Designing a minibinder against a LuxR-type domain from Rhizobium

The target is an HTH luxR-type domain-containing protein from Rhizobium, possibly just one domain of it: MTWKLSPFERSCLWWISVGRSVAEIALLEGKGEAEIRLCLDRAVVSLGATSMEDALKKANLLRSDRLIVPR

The starting design is a 93-residue helical minibinder: GEKEKLELLDAMKEFFLNMAKEFKNPKLQKKMEKAVDEIIAEAKKELRARLKEAKKAGASEAELEMVAIDVHRKASAKLQKAYTELEAEEAAS

This is the structural model for those sequences.
């Protein structure tokens, strides 16, 4: 099985990583909120992740200038 | 503010430049990098111009936010399209 996300799925994860809500992403992508939720759910599954936070970690999106990883 | 809206475009640029590194063909990687640079530069120019015109016309903060959303949406769509087209080109080669 290949861990490959579409550019749309990767962009949605990226928007989450910069702090946008599902509603905001819907506006930013010109889609319905249900479509964004489905996209994010599929991305989580495709990454083999157990949560959104785990998905962001696996997609290497938790590395912001202000992000400090606690132990 | 206008600074934060521009910073989001810088973050978007960084994100898509990182995606460009995934191309195996160096020509396609460079084409994607060029597209990212051009699309983000155009988006910044559009954002500055449209916010200036809207402020001059007395736009509310909500109206300014909608301008930024429109600019960000178009930039994201252009970047996704550029990546998809180059990905298809690499797969066909």
């Amino acid at each position: 099985m290949t861990w490959k996300l579409s550019p749309f799925e990767r962009s949605c994860l990226w928007w989450i990583s910069v702090g946008r809500s599902v509603a905001e992403i819907a506006l930013l992508e010109g889609k319905g909120e249900a479509e964004i939720r489905l996209c994010l759910d599929r991305a989580v599954v495709s990454l083999g992740a157990t949560s959104m936070e785990d998905a962001l970690k696996k997609a290497n999106l938790l590395r912001s200038d202000r992000l400090i990883v606690p132990r | 503010g206008e600074k934060e809206k521009l910073e989001l475009l810088d973050a978007m640029k960084e994100f898509f430049l990182n995606m460009a590194k995934e191309f195996k063909n160096p020509k396609l990687q460079k084409k994607m990098e060029k597209a990212v640079d051009e699309i983000i530069a155009e988006a910044k120019k559009e954002l500055r111009a449209r916010l200036k015109e809207a402020k001059k016309a007395g736009a509310s903060e909500a109206e300014l936010e909608m301008v930024a959303i429109d600019v960000h949406r178009k930039a994201s769509a252009k970047l996704q399209k550029a990546y998809t087209e180059l990905e298809a080109e690499e797969a066909a080669s």

The site is mostly helical. The target's W14, W15, V18, L27 and L28 offer a hydrophobic surface, with P7 and the polar R10, S11 and E29 nearby, while loops contribute R20 and L61. From the binder's first helix, L8, M12 and F15 gather around the target's tryptophans, M19 rests on P7 and R10, and E22 forms a salt bridge with R10. From its third helix, I69 and R73 lie against the target's L28, S76 and Q80 make hydrogen bonds, and Y83 touches P7.

All the structures and binding effects described here are computed, and none has been measured. Each mutant is built on the best design so far, called the working design, and compared with it.

What happens when the binder takes L8V and E22R together?

Result: The pair is predicted to be very harmful. The binder's L8 packed against the target's W14, W15 and V18, and its E22 paired with the target's R10. The mutant has no reliable modelled pose, so its contacts are unknown. Valine has less reach than leucine, and arginine brings a positive charge toward another positive charge. Either could account for the loss.

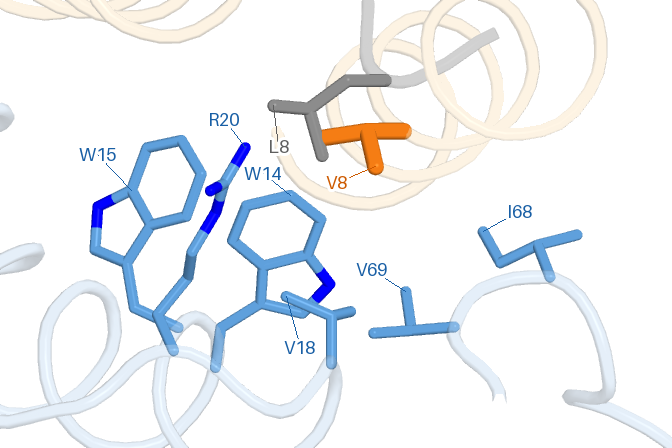
L8V near the target's W14, W15 and V18, with the old side chain in gray, the new one in orange and target residues in blue. Throughout, dashed lines are the polar contacts of just the one model drawn; only those that persist from model to model count as bonds in the text.

How does the binder respond to Q80N?

Result: This mutant is predicted to bind far worse. Q80 lay against the target's P7 and hydrogen-bonded to its S11 and E29, whereas with N80 the complex cannot be placed with confidence. Asparagine keeps the amide but is one carbon shorter, which suggests that the polar group needs glutamine's length to reach its partners.

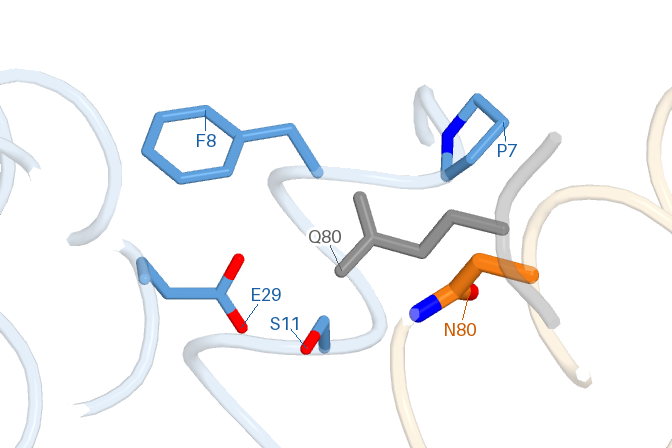
Q80N beside the target's P7, F8, S11 and E29.

What does F15W do in the binder's first helix?

Result: It is predicted to diminish binding sharply. The binder's F15 sat among the target's R10, S11, W14 and L61, and no dependable pose emerges with tryptophan in its place. Both side chains are aromatic, but the larger indole may not fit a space bordered by so many neighbours.

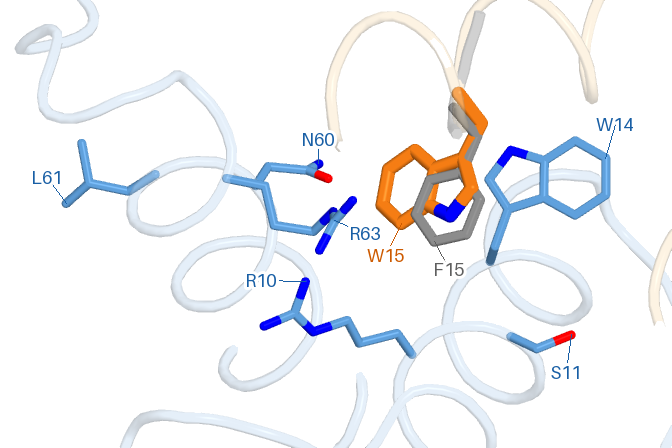
F15W among the target's R10, S11, W14 and L61.

And if F15W is combined with M12S?

Result: Again the mutant is predicted to bind much worse, and its placement is uncertain. The binder's M12 covered the target's W14 and W15, something a small polar serine is unlikely to do. Shrinking this neighbour does not rescue F15W. Since F15W already does so poorly alone, the pair says little about M12S itself.

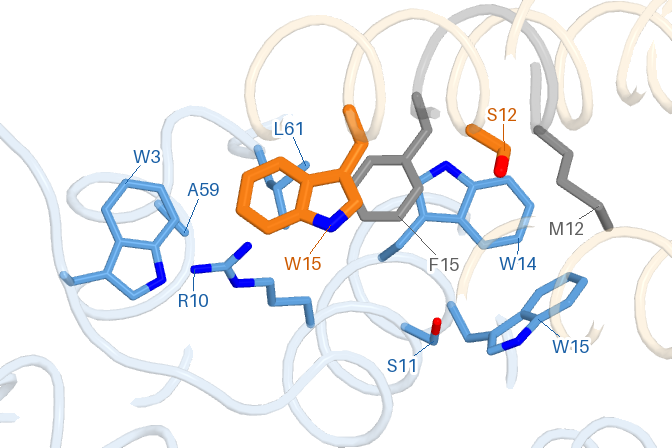
M12S and F15W near the target's R10, S11, W14, W15 and L61.

What about S76L, in the binder's third helix?

Result: The mutation is predicted to be highly harmful. S76 donated a hydrogen bond to the target's E29, and the leucine mutant yields no trustworthy pose. Leucine removes the hydroxyl and adds nonpolar bulk beside a charged group, so either the lost bond or crowding could be responsible.

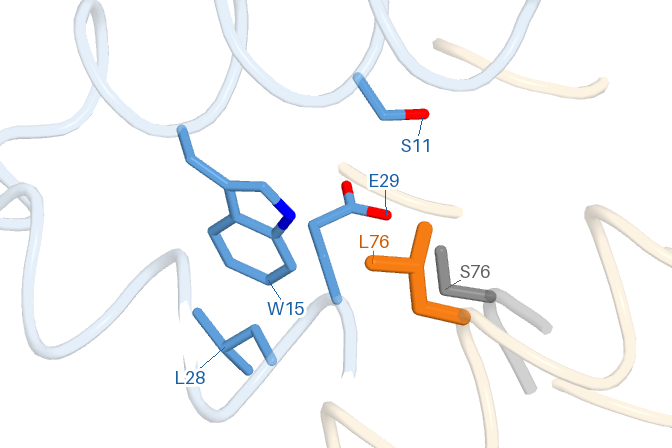
S76L next to the target's S11, W15, L28 and E29.

How does S76A compare?

Result: Alanine is also predicted to diminish binding greatly, again leaving the pose unresolved. It is smaller than serine and sits comfortably in helices, so crowding is an unlikely cause. What both replacements lack is the hydroxyl, which points to the hydrogen bond with the target's E29 as the thing that matters. The starting sequence remains the working design.

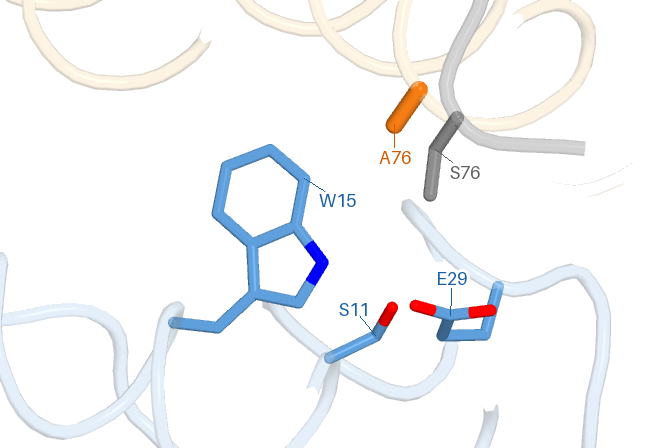
S76A alongside the target's S11, W15 and E29.

What comes of making R50K, H72N and E87G at once?

Result: This mutant is predicted to bind better, and it becomes the working design. The binder's H72 only grazed the target's W15 and L28, while N72 packs against W15. Position 50, in the binder's second helix, has no lasting target contact before or after, and G87 gives up the faint touch that E87 had with the target's P7. Elsewhere, the binder's Y83 gains a hydrogen bond to the target's R10. The new contacts plausibly help, but no single mutation can be given the credit.

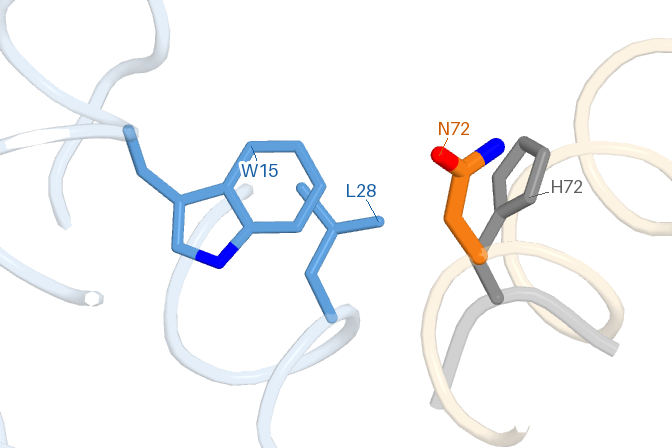
H72N by the target's W15 and L28.

How do A11E and A77Q fare on this new background?

Result: Together they are predicted to be harmful. The binder's A11 just brushed the target's W14, and E11 forms a salt bridge with the target's R63. The binder's A77 had no steady partner, and Q77 makes glancing contact with the target's E29. These contacts do not explain the decline, although they do show that a new salt bridge is no guarantee of a better design.

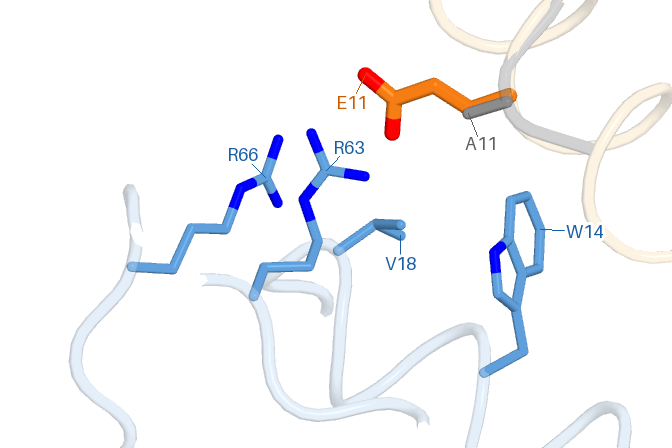
A11E near the target's W14, V18, R63 and R66.

What is the effect of K5R, E14I and E22H?

Result: The trio is predicted to bind far worse, with no convincing pose. Neither K5 nor E14 of the binder is credited with a steady target contact here, but E22 held the salt bridge to the target's R10, and histidine has no negative charge to offer. Both mutants that replace E22 do badly, which makes that bridge a likely factor. Both also carry other mutations, so the case is not settled.

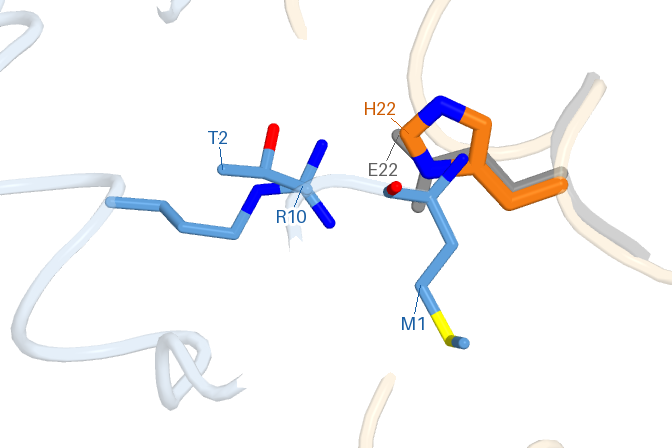
E22H near the target's M1, T2 and R10, with the mutant laid onto the earlier design's pose.

What happens with N72F alone?

Result: Phenylalanine is predicted to boost binding, and this mutant is the new working design. The binder's N72 packed on the target's W15, while F72 leans on the target's L28 instead. As the only mutation, it can take the credit. A broad nonpolar ring probably suits this hydrophobic part of the site better than a small amide does.

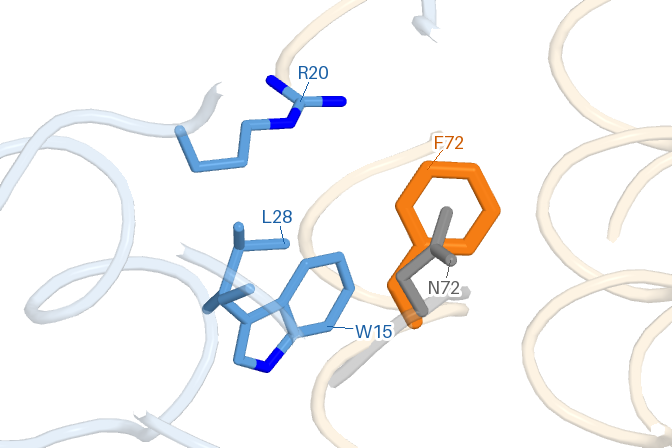
N72F beside the target's W15, R20 and L28.

Where does Q80L leave the binder?

Result: It is predicted to bind worse. L80 packs against the target's P7, F8 and S11, but the hydrogen bonds that glutamine made to S11 and E29 are gone. The extra packing apparently does not pay for them. Taken with Q80N, this suggests that the position needs both reach and a polar tip.

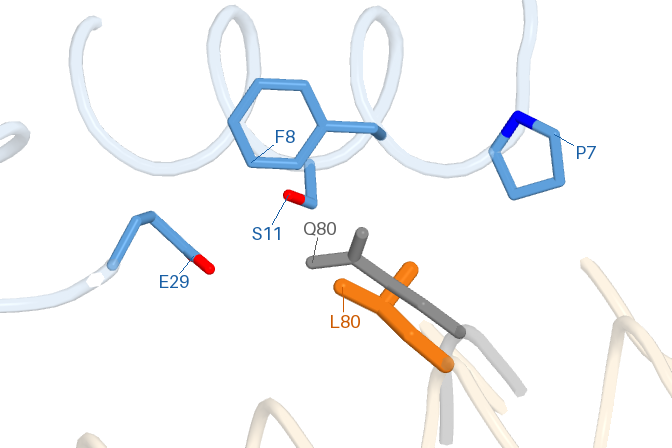
Q80L against the target's P7, F8, S11 and E29.

What do E7S and F72Y do together?

Result: The pair is predicted to be helpful, and both mutations enter the working design. The binder's F72 packed on the target's L28, and Y72 spans both L28 and W15. The binder's E7 had no regular contact, while S7 lightly touches the target's P70. A salt bridge that the previous working design had between the binder's E14 and the target's R63 is lost. Tyrosine's wider coverage is an appealing explanation for the gain, but its effect cannot be separated from that of E7S.

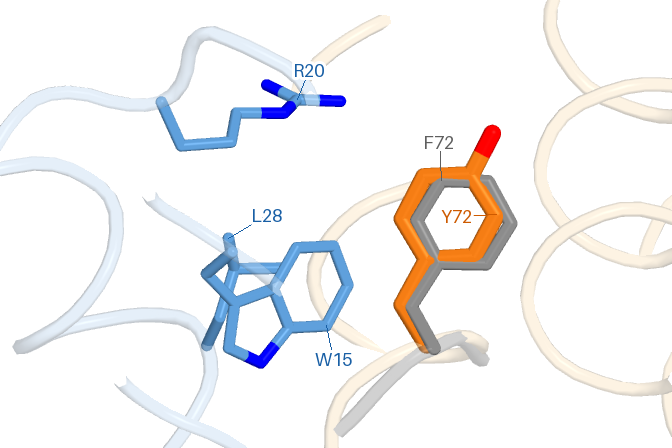
F72Y with the target's W15, R20 and L28.

How does the binder take Y72M, Q80M and T84Y?

Result: This combination is predicted to diminish binding severely. M72 keeps the target's L28 but lets go of W15, and M80 keeps the target's P7 but loses the hydrogen bonds to S11 and E29. Y84 packs on P7, which T84 hardly reached.

The changes spread further. The binder's L8 loses the target's W14 and W15, and its E65 loses a salt bridge with the target's R20. Like charges also draw close, with the binder's K5 near the target's R20 and the binder's E65 near the target's E24. The outcome agrees with the other replacements of Q80, though blame cannot be assigned to one mutation.

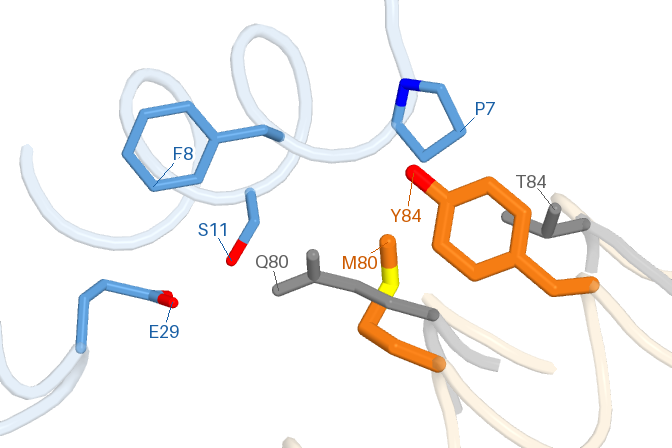
Q80M and T84Y near the target's P7, F8, S11 and E29.

What does E65Y do on its own?

Result: It is predicted to be harmful. The binder's E65 paired with the target's R20, whereas Y65 hydrogen-bonds to the target's E24. The binder's R73 also picks up a hydrogen bond to the backbone of the target's L27. These new bonds seem a poor exchange for the charge pair.

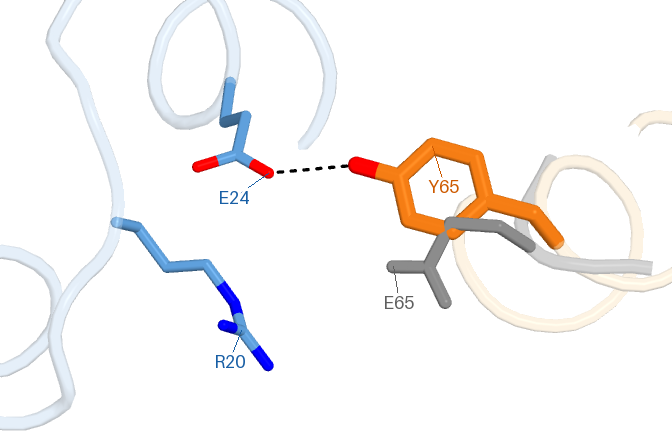
E65Y by the target's R20 and E24.

And E65W, at the same position?

Result: This mutant is predicted to bind much worse. W65 packs against the target's R20 in place of the salt bridge, and the binder's R73 again bonds to the backbone of the target's L27. An aromatic ring can lie favorably against arginine, but both substitutions suggest that a negative charge serves better here. Tryptophan's greater bulk may add to the cost.

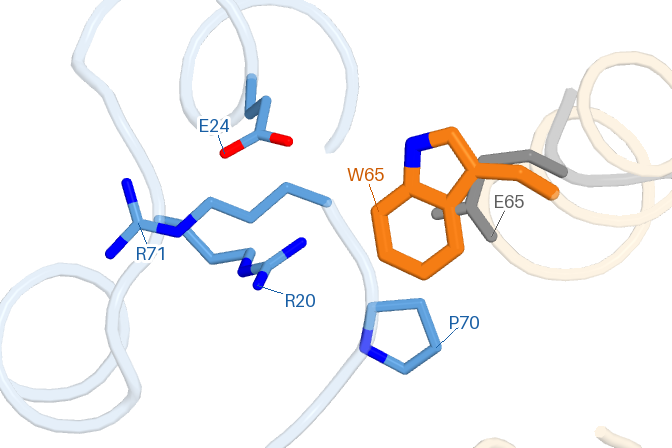
E65W near the target's R20, E24, P70 and R71.

What follows from F15L with Y72H?

Result: The two are predicted to be very harmful, and the binder shifts on the target. The binder's L15 retains the target's R10 and L61 and adds a backbone hydrogen bond to R10, but loses the S11 and W14 packing of F15. H72 lies on the target's W14, where Y72 covered W15 and L28.

In the shifted pose, the binder's L8 and M12 leave the target's W15 and its I69 leaves L27. New contacts join the binder's I69, R73 and S76 to the target's R20, W15 and S11, respectively. The two original rings may help hold the helices in register, though their separate roles are not resolved.

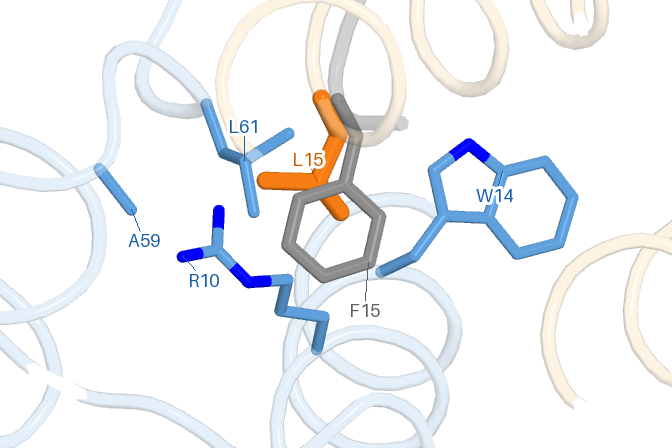
F15L near the target's R10, W14, A59 and L61, with the old binder laid onto the new pose.

What about R73F?

Result: A large drop in binding is predicted. The binder's R73 packed on the target's L28, and F73 touches L28, E29 and G30, so the contacts alone do not account for the outcome. Arginine's positive charge may suit the surroundings of the acidic E29 better than a nonpolar ring, although no salt bridge between them was modelled.

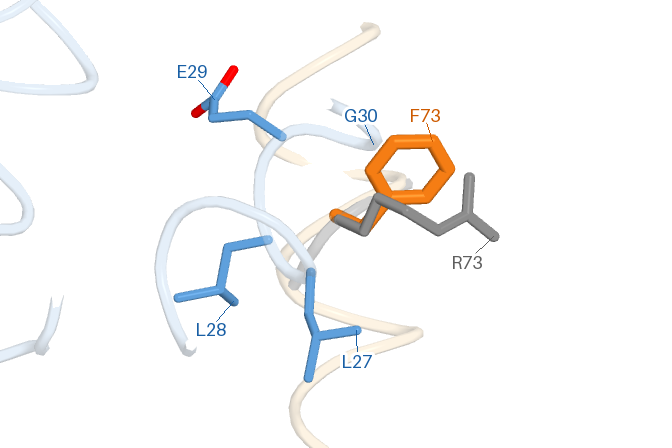
R73F against the target's L27, L28, E29 and G30.

The best design overall is the one reached with E7S and F72Y. It differs from the start by E7S, R50K, H72Y and E87G, has a confidently modelled interface, and is predicted to bind far better than the starting design.

Its sequence is: GEKEKLSLLDAMKEFFLNMAKEFKNPKLQKKMEKAVDEIIAEAKKELRAKLKEAKKAGASEAELEMVAIDVYRKASAKLQKAYTELGAEEAAS

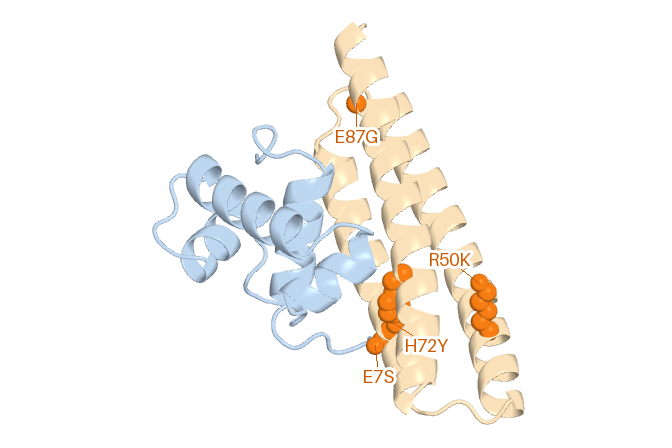
The whole final complex, with the target in pale blue, the binder in pale orange and the side chains that differ from the start as orange spheres.

For this target, the predictions favor hydrophobic cover over W14, W15, V18, L27 and L28, supplied by the binder's L8, M12, F15, I69 and Y72. Binder position 15 does best with phenylalanine among the residues tried. Position 72 favors an aromatic ring that reaches the target's L28, with tyrosine covering W15 as well.

Around that cover, the predictions favor closely matched polar side chains. The binder needs a hydroxyl at 76 for the target's E29, glutamine at 80 for S11 and E29, and glutamate at 65 for R20. Arginine is preferred over phenylalanine at 73. Glutamate at 22 also looks worth keeping, on less direct evidence, and it shares the target's R10 with the binder's M19 and Y83.

The changes to avoid are enlarging the binder's F15 to tryptophan, shortening Q80, and trading the polar or charged groups at 65, 73, 76 and 80 for hydrophobic or aromatic ones, even when the trade brings new contacts.